The starting design was a 73-residue helical minibinder, modelled against a reverse transcriptase zinc-binding domain-containing protein from Solanaceae. The target sequence may represent a single domain of that protein.

Target: MNVLKHSFISWLVMRKKLLTKDRTLKMKITEDSDCMLCVGNTESIEHLFFECTYSRLCLAEVLKWLGMNIQNMEVTGIWRRMTRIAKGKIERSFTKAVLAAVIYHIWKARNESIWRKRVPRPQVVLEQIQHACKYRCLEIIQKKKSKGNMS

Starting design: SFIKEFVELFFSNEEIRKSFFKYFGLDNPYMQKIIAETLKSLSKEEFSEEEEKEFSEAINEFFKELIKEELSK

Folding the sequences together gives this model.
């Protein structure tokens, strides 16, 4: 999968421009503003990508898979920290690609859930994210072994 | 602005729209509607030079792939 195509959706999210149910309800495109991925929350960009328990699970599992130790860290803080601690041009590009893949596949799962009225299991979404990042993750793991501990 | 020019092209050219949806894996009509409305709202805003560059970098990969496919026909 071409991970670079995820950067467009990620840009829309980070600029707060992607339309979520809180706005599409007002436009009469959707019938409610409820998040399809969790229970009892209004879907805003902030909720869908950063606060939703479904999305936080996917991000946490991706970070664990990448060998990152995440303890009681706020999701937005994780995003800022990942971009700040990525020290090389390649590592920063990979970090952006990982985060973009997370955003894209959460958005895809949300849209499929609305369209098909069935929420995919988080493991399915996680596997899609891992697939999108696989070659980059292997490259970082190899670098880590030759340089010692990086994460 | 590049963003306004792209949005104008997107809504005026059906082949660009089809290729765009295919490239970004937007086979769900709901996803297509969301993206189209998002793009329309972007054309009504002003963006910094940095924001225009970020957007064009994300879109230029699409155009590179489109040109590549056309040349292979």
């Amino acid at each position: 999968m071409n991970v670079l195509k995820h950067s467009f959706i990620s840009w829309l999210v980070m600029r707060k421009k992607l339309l979520t149910k809180d706005r599409t309800l007002k436009m009469k495109i959707t019938e409610d503003s409820d998040c399809m991925l969790c229970v009892g929350n209004t879907e805003s960009i902030e909720h869908l990508f950063f606060e939703c328990t479904y999305s936080r699970l996917c991000l946490a599992e991706v970070l664990k898979w990448l060998g990152m130790n995440i303890q009681n860290m706020e999701v937005t803080g994780i995003w800022r920290r990942m971009t700040r601690i990525a020290k090389g041009k390649i590592e920063r590009s990979f970090t952006k690609a990982v985060l973009a893949a997370v955003i894209y596949h959460i958005w895809k799962a949300r849209n499929e859930s609305i369209w098909r009225k069935r929420v995919p299991r988080p493991q399915v979404v996680l596997e899609q994210i891992q697939h999108a990042c696989k070659y980059r993750c292997l490259e970082i793991i190899q670098k880590k072994k030759s340089k010692g501990n990086m994460s | 602005s590049f963003i306004k020019e792209f949005v104008e092209l997107f809504f005026s050219n059906e082949e660009i729209r089809k290729s765009f949806f295919k490239y970004f894996g937007l086979d769900n009509p709901y996803m297509q509607k969301i993206i189209a409305e998002t793009l329309k709202s972007l054309s009504k805003e002003e963006f910094s030079e940095e924001e225009e560059k970020e957007f064009s970098e994300a879109i230029n990969e699409f155009f590179k792939e489109l040109i590549k496919e056309e040349l292979s026909k």

The binder's second, third and fourth helices lay across a largely hydrophobic surface. Binder F20, F24, L39 and F55 gathered around target F8, while binder L26, M31 and I35 met target W107. On one side, binder L42 touched target W11 and K17, and binder E45 and E51 formed salt bridges with target K17 and R15, respectively. On the other, binder N28 and P29 rested against target W115.

All structures and binding changes described here were computed, and none was measured. Each variant was made from, and compared with, the best design up to that point, called the parent.

The first swap, Y23Q, replaced a helix 2 tyrosine that hydrogen-bonded to target N2 and lay against target K5, with which it shared a backbone hydrogen bond. Predicted affinity was about the same, and the parent was retained. The glutamine only grazed target L4 and K5, while binder F24 gained contact with L4. The tyrosine's interactions therefore seemed to add little overall.

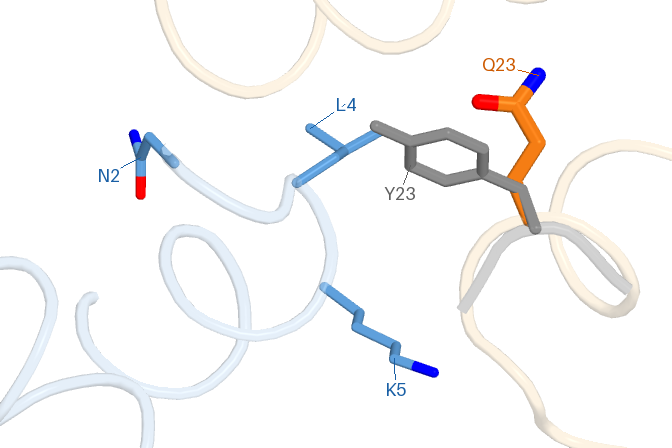
Y23Q beside target N2, L4 and K5, with the old side chain in gray, the new one in orange and target residues in blue. In every panel, a dashed line is a polar contact in that particular model; the text counts only contacts that most of the models share.

L42Q put a polar amide in place of the helix 3 leucine that touched target W11 and K17. This variant was a poorer predicted binder and was dropped. The glutamine could not be placed reliably, so its contacts offered no explanation. Plausibly, an amide suited the tryptophan ring and the lysine's hydrocarbon stem less well than leucine did.

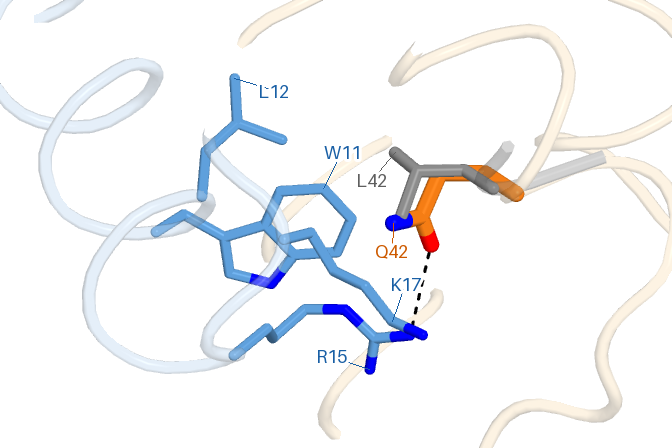
L42Q with target W11, L12, R15 and K17.

M31E introduced a negative charge early in helix 3, where methionine had rested on target W107 and N111. Predicted affinity was higher, and the variant became the parent. The glutamate kept those contacts and added a salt bridge to target K108 and a hydrogen bond to N111. Nearby, binder G25 gained a backbone hydrogen bond to K108, binder D27 a salt bridge to the same lysine, and binder Y30 a hydrogen bond to target R110. This polar network probably outweighed the contacts lost at binder Y23 and F47.

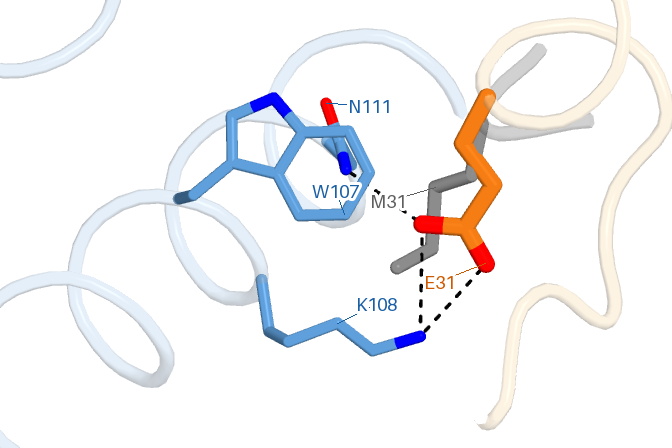
M31E with target W107, K108 and N111.

In the loop before helix 3, L26I changed the branching of a leucine that leaned on target W107. The swap was predicted to be harmless but brought no gain and was not kept. Isoleucine made only glancing contact with W107, while binder I3, L42 and F47 picked up contacts with target W11, which may have compensated.

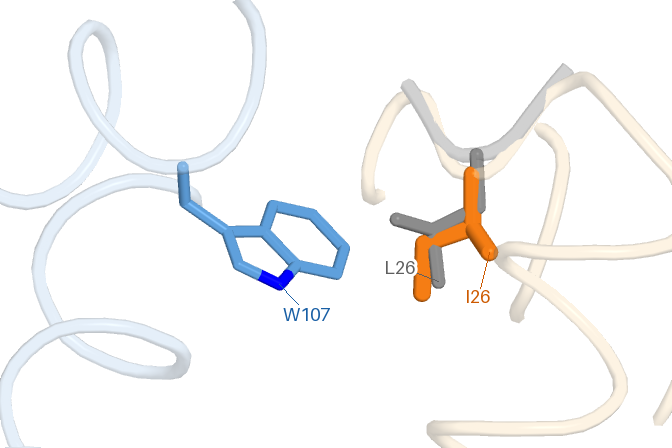
L26I next to target W107.

I59K placed a lysine in helix 4, where isoleucine had touched target F8. Predicted affinity hardly moved, and the parent stood. The lysine found no lasting partner on the target. Binder A58 lost contact with F8, binder E54 its packing against target W11, and binder D27 its salt bridge to target K108. The contacts did not explain why these losses were tolerated.

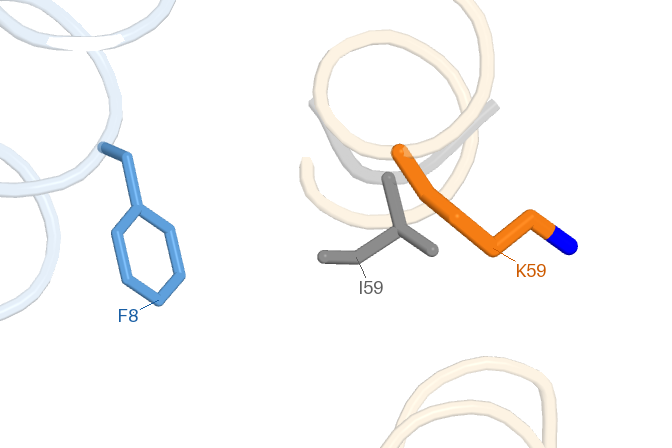
I59K next to target F8.

Further along helix 4, E61M exchanged a glutamate lying against target L4 for methionine. The variant was neither a better nor a poorer predicted binder and was set aside. Methionine touched the same leucine, suggesting that a more hydrophobic partner had little to add there.

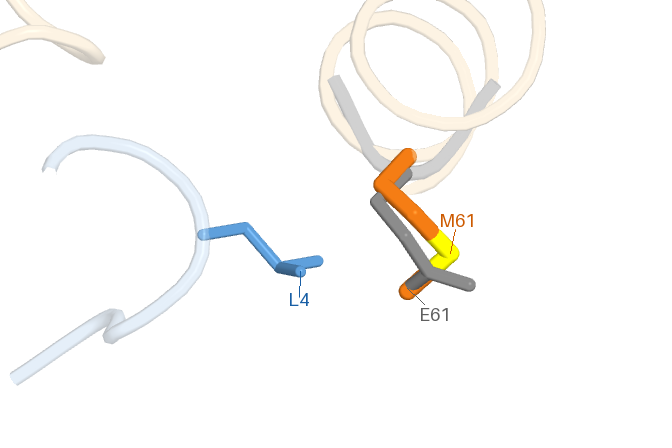
E61M next to target L4.

E51Y replaced the helix 4 glutamate that lay along target R15 and formed a salt bridge with it. Predicted affinity was lower, so the glutamate stayed. Tyrosine contacted target W11 and R15 and hydrogen-bonded to the arginine. These interactions apparently did not repay the cost of putting a bulky neutral ring in place of a complementary charge.

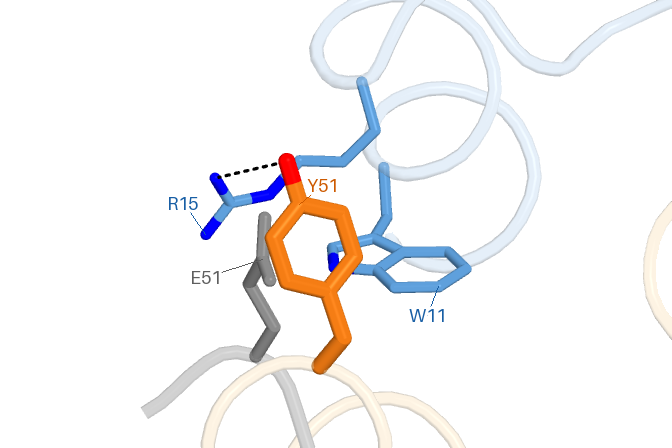
E51Y with target W11 and R15.

L42Y tried an aromatic ring in place of the leucine that, in this parent, touched target K17. The swap was predicted to be harmful and was discarded. No dependable placement emerged for the tyrosine. Taken with L42Q, the result suggested that the site preferred a moderately sized aliphatic side chain to a polar or larger one.

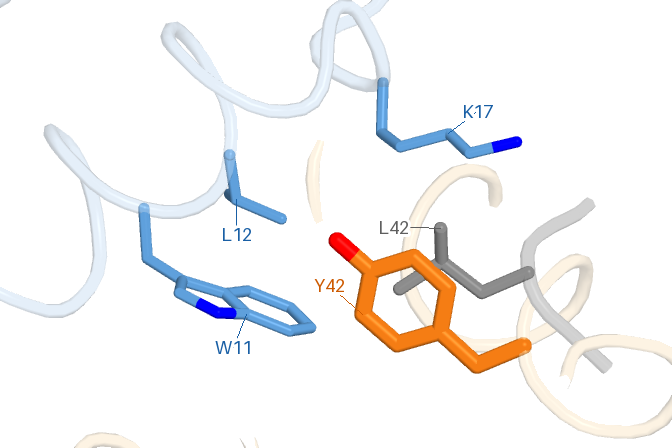
L42Y with target W11, L12 and K17.

In the loop after helix 3, E45S shortened a glutamate that rested against target K17 and paired with its charge. Predicted affinity was essentially unchanged, and the swap was not adopted. Serine hydrogen-bonded to K17, perhaps an adequate substitute for the salt bridge. Elsewhere, binder L42 and F47 gained contacts with target L12 and W11, respectively, and binder D27 lost its salt bridge to target K108.

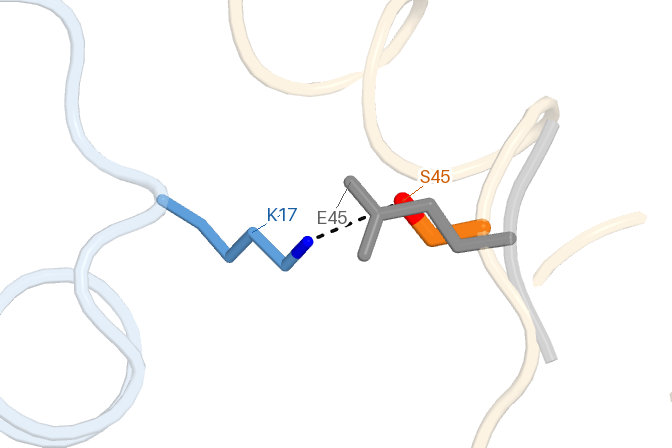
E45S next to target K17.

E37Y put tyrosine in the middle of helix 3, where glutamate had touched target M27. The result was a far poorer predicted binder, and the parent was kept. The tyrosine's position was too uncertain for contacts to account for the drop. One possibility was that the rigid ring could not fit without disturbing how the helix sat on the target.

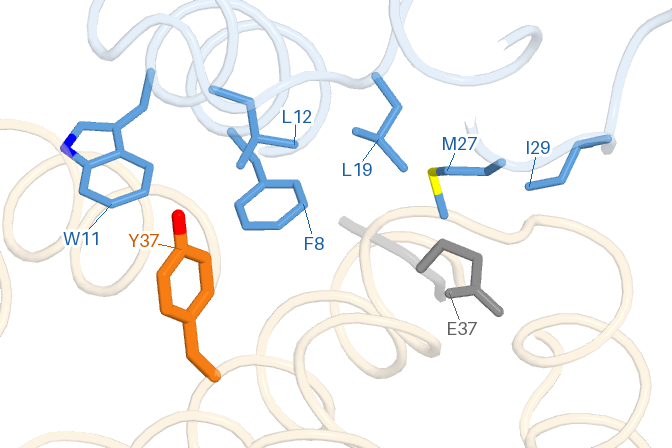
E37Y, with the variant laid onto the parent's pose, near target F8, W11, L12, L19, M27 and I29.

I34L+E51Q altered both an isoleucine touching target L19 and the glutamate paired with target R15. Together the swaps were predicted to be harmless, with no advantage, and neither was carried forward. Leucine reached target W107 as well as L19, whereas glutamine only brushed target W11 and R15. Among other shifts, binder L26 and I35 lost contact with W107, and binder D27 came near the like charge of target E112. Gains and losses may have cancelled, or the R15 salt bridge may have mattered less than E51Y implied.

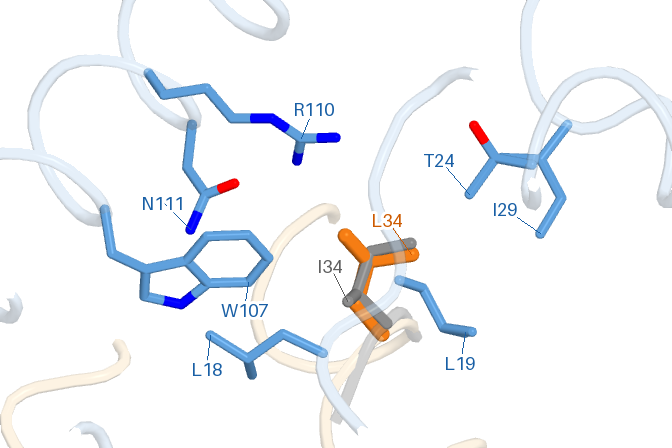
I34L with target L18, L19, T24, I29, W107, R110 and N111.

S41V changed a helix 3 serine that had no consistent contact with the target. The swap was predicted to be helpful, and this variant became the parent. Valine made only marginal contact with target R23, too little to explain the gain. It may have extended the nonpolar face of the helix next to binder L42.

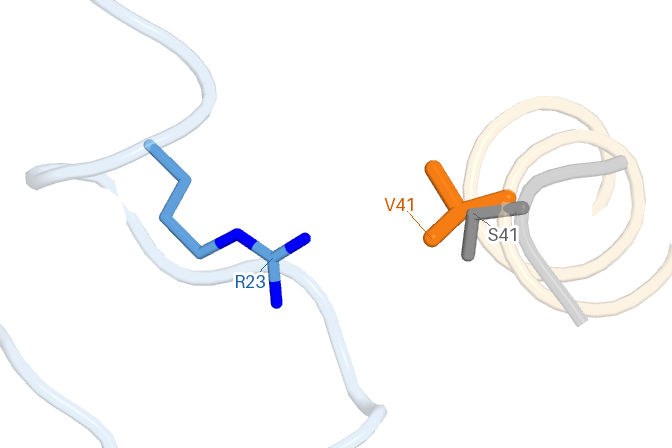
S41V next to target R23.

E8K+Y23I combined a charge reversal in helix 1, at a glutamate with no stable target contact, with replacement of the tyrosine that hydrogen-bonded to target N2 and lay against target K5. Predicted affinity was higher, and both swaps passed into the parent. The new lysine did not engage the target either, and isoleucine just skimmed target L4. Binder F24 gained contact with L4 but lost its backbone hydrogen bond to target Y104, and binder A58 lost contact with target F8. These changes gave no clear reason for the gain, especially as the F24 contact with L4 had also appeared with Y23Q. Neither swap could be credited alone.

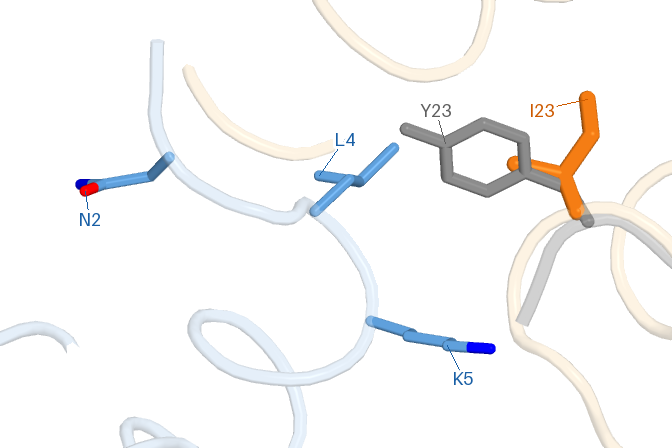
Y23I with target N2, L4 and K5.

E54N replaced a helix 4 glutamate that touched target W11, hydrogen-bonded to it and formed a salt bridge with target R15. The variant was a poorer predicted binder and went no further. Asparagine still touched W11 but made neither polar interaction. Glutamate's reach and charge probably allowed it to serve both the tryptophan's ring NH and the arginine, which the shorter, neutral amide could not do.

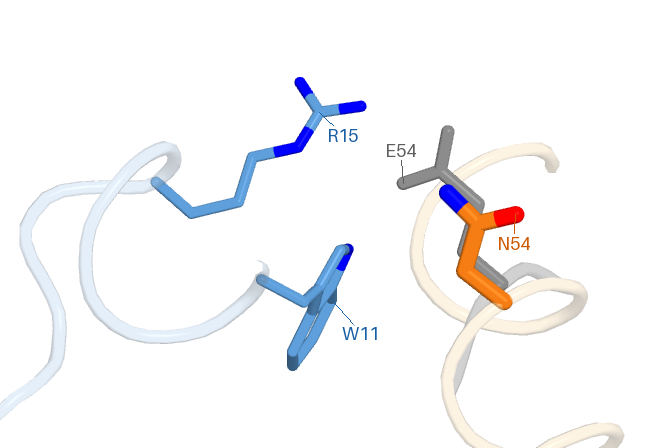
E54N with target W11 and R15.

E45Q removed the charge, while keeping the length, of the loop glutamate paired with target K17. Predicted affinity stayed level, and the parent was unchanged. Glutamine hydrogen-bonded to K17, as serine had. Both results suggested that a neutral polar partner was enough at this position.

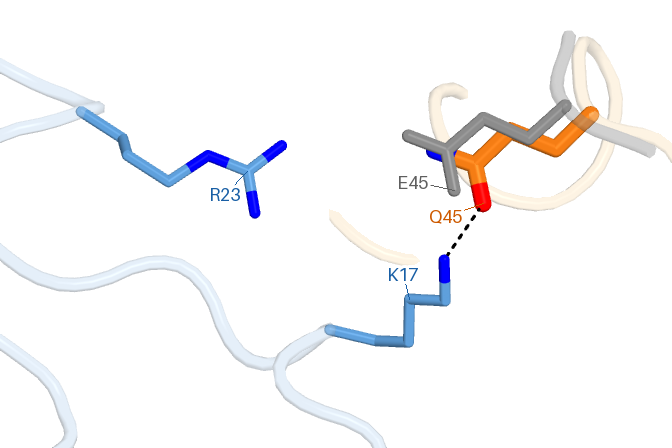
E45Q with target K17 and R23.

N28A+E31D trimmed the loop asparagine that rested on target W115 and shortened the glutamate that lay against target K108 and N111, bonding with both. Predicted affinity was much lower, and the pair was rejected. Alanine made no persistent target contact. Aspartate kept the salt bridge to K108 and the hydrogen bond to N111, but its packing shifted from those residues to target W107. The lost W115 contact, the shorter acid's geometry or aspartate's weaker preference for helices could each have contributed, and the variant did not separate them.

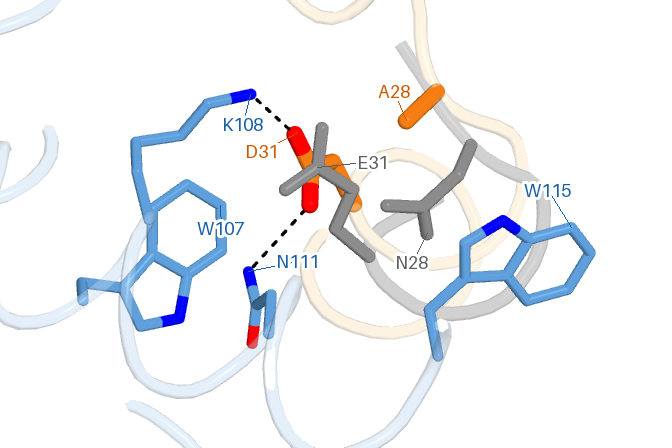
N28A+E31D with target W107, K108, N111 and W115.

I35M exchanged a helix 3 isoleucine touching target W107 for a longer, unbranched side chain. This variant was a better predicted binder and took over as the parent. Methionine settled against target F8 and L12 instead, and binder F24 regained its backbone hydrogen bond to target Y104. The flexible side chain probably reached into this hydrophobic patch more easily than the branched isoleucine could.

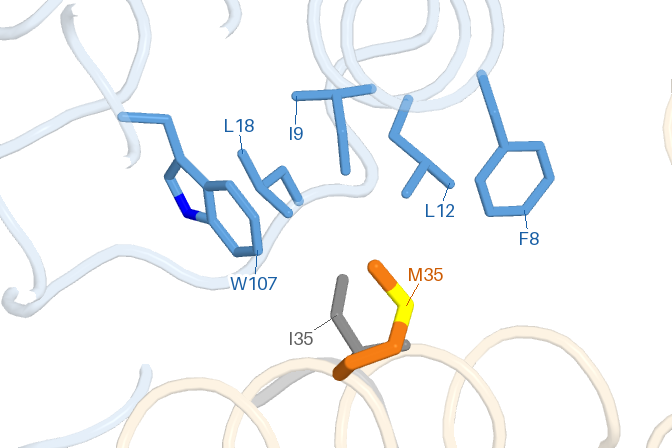
I35M with target F8, I9, L12, L18 and W107.

E37L placed leucine at the helix 3 position where glutamate now touched target I29. The swap was predicted to be harmless, without benefit, and was not kept. Leucine also touched I29, while binder M35 gained contact with target W107 and binder T38 lost its hydrogen bond to the backbone of target L19. The charge thus appeared dispensable, pointing to size or shape as the likelier problem with E37Y, although the parents differed.

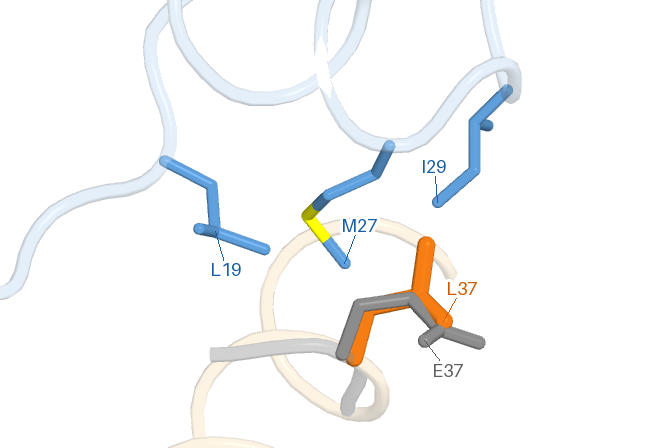
E37L with target L19, M27 and I29.

The best design overall carried E8K+Y23I+M31E+I35M+S41V. It was a far better predicted binder than the starting design, and its interface was modelled with confidence.

Final design: SFIKEFVKLFFSNEEIRKSFFKIFGLDNPYEQKIMAETLKVLSKEEFSEEEEKEFSEAINEFFKELIKEELSK

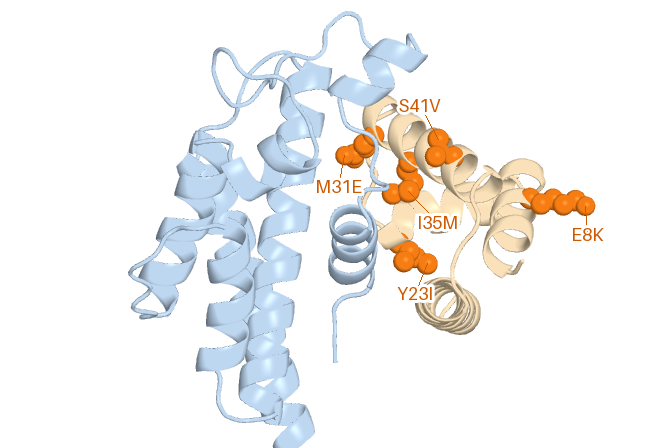
The whole final complex, with the target in pale blue, the binder in pale orange and side chains that differ from the start as orange spheres.

Overall, the predictions favored a binder with a hydrophobic center and acidic side chains facing the target's flanking positive charges. In the center, aromatic binder F24 and F55 and flexible M35 covered target F8, with F55 also meeting target W11 and M35 meeting target L12. Binder L42 lay against target L12 and K17, and valine was preferred to serine at binder position 41, where it touched target L19 in the final model.

On one flank, the predictions favored glutamate at binder position 31, engaging target K108 and N111. It was accompanied by the binder's G25 to Y30 segment, which contacted target W107, K108, R110 and W115. On the other flank, they favored glutamate at binder position 54 to link target W11 and R15, and glutamate over tyrosine at position 51. Binder position 45 accepted each hydrogen-bonding side chain tried, and positions 26, 59 and 61 tolerated their swaps. Binder K8 and I23 were supported only as a pair.

The changes to avoid in the binder, by these predictions, were tyrosine at positions 42, 51 and especially 37, a polar amide at 42, a short neutral side chain at 54, and shortening N28 and E31 together.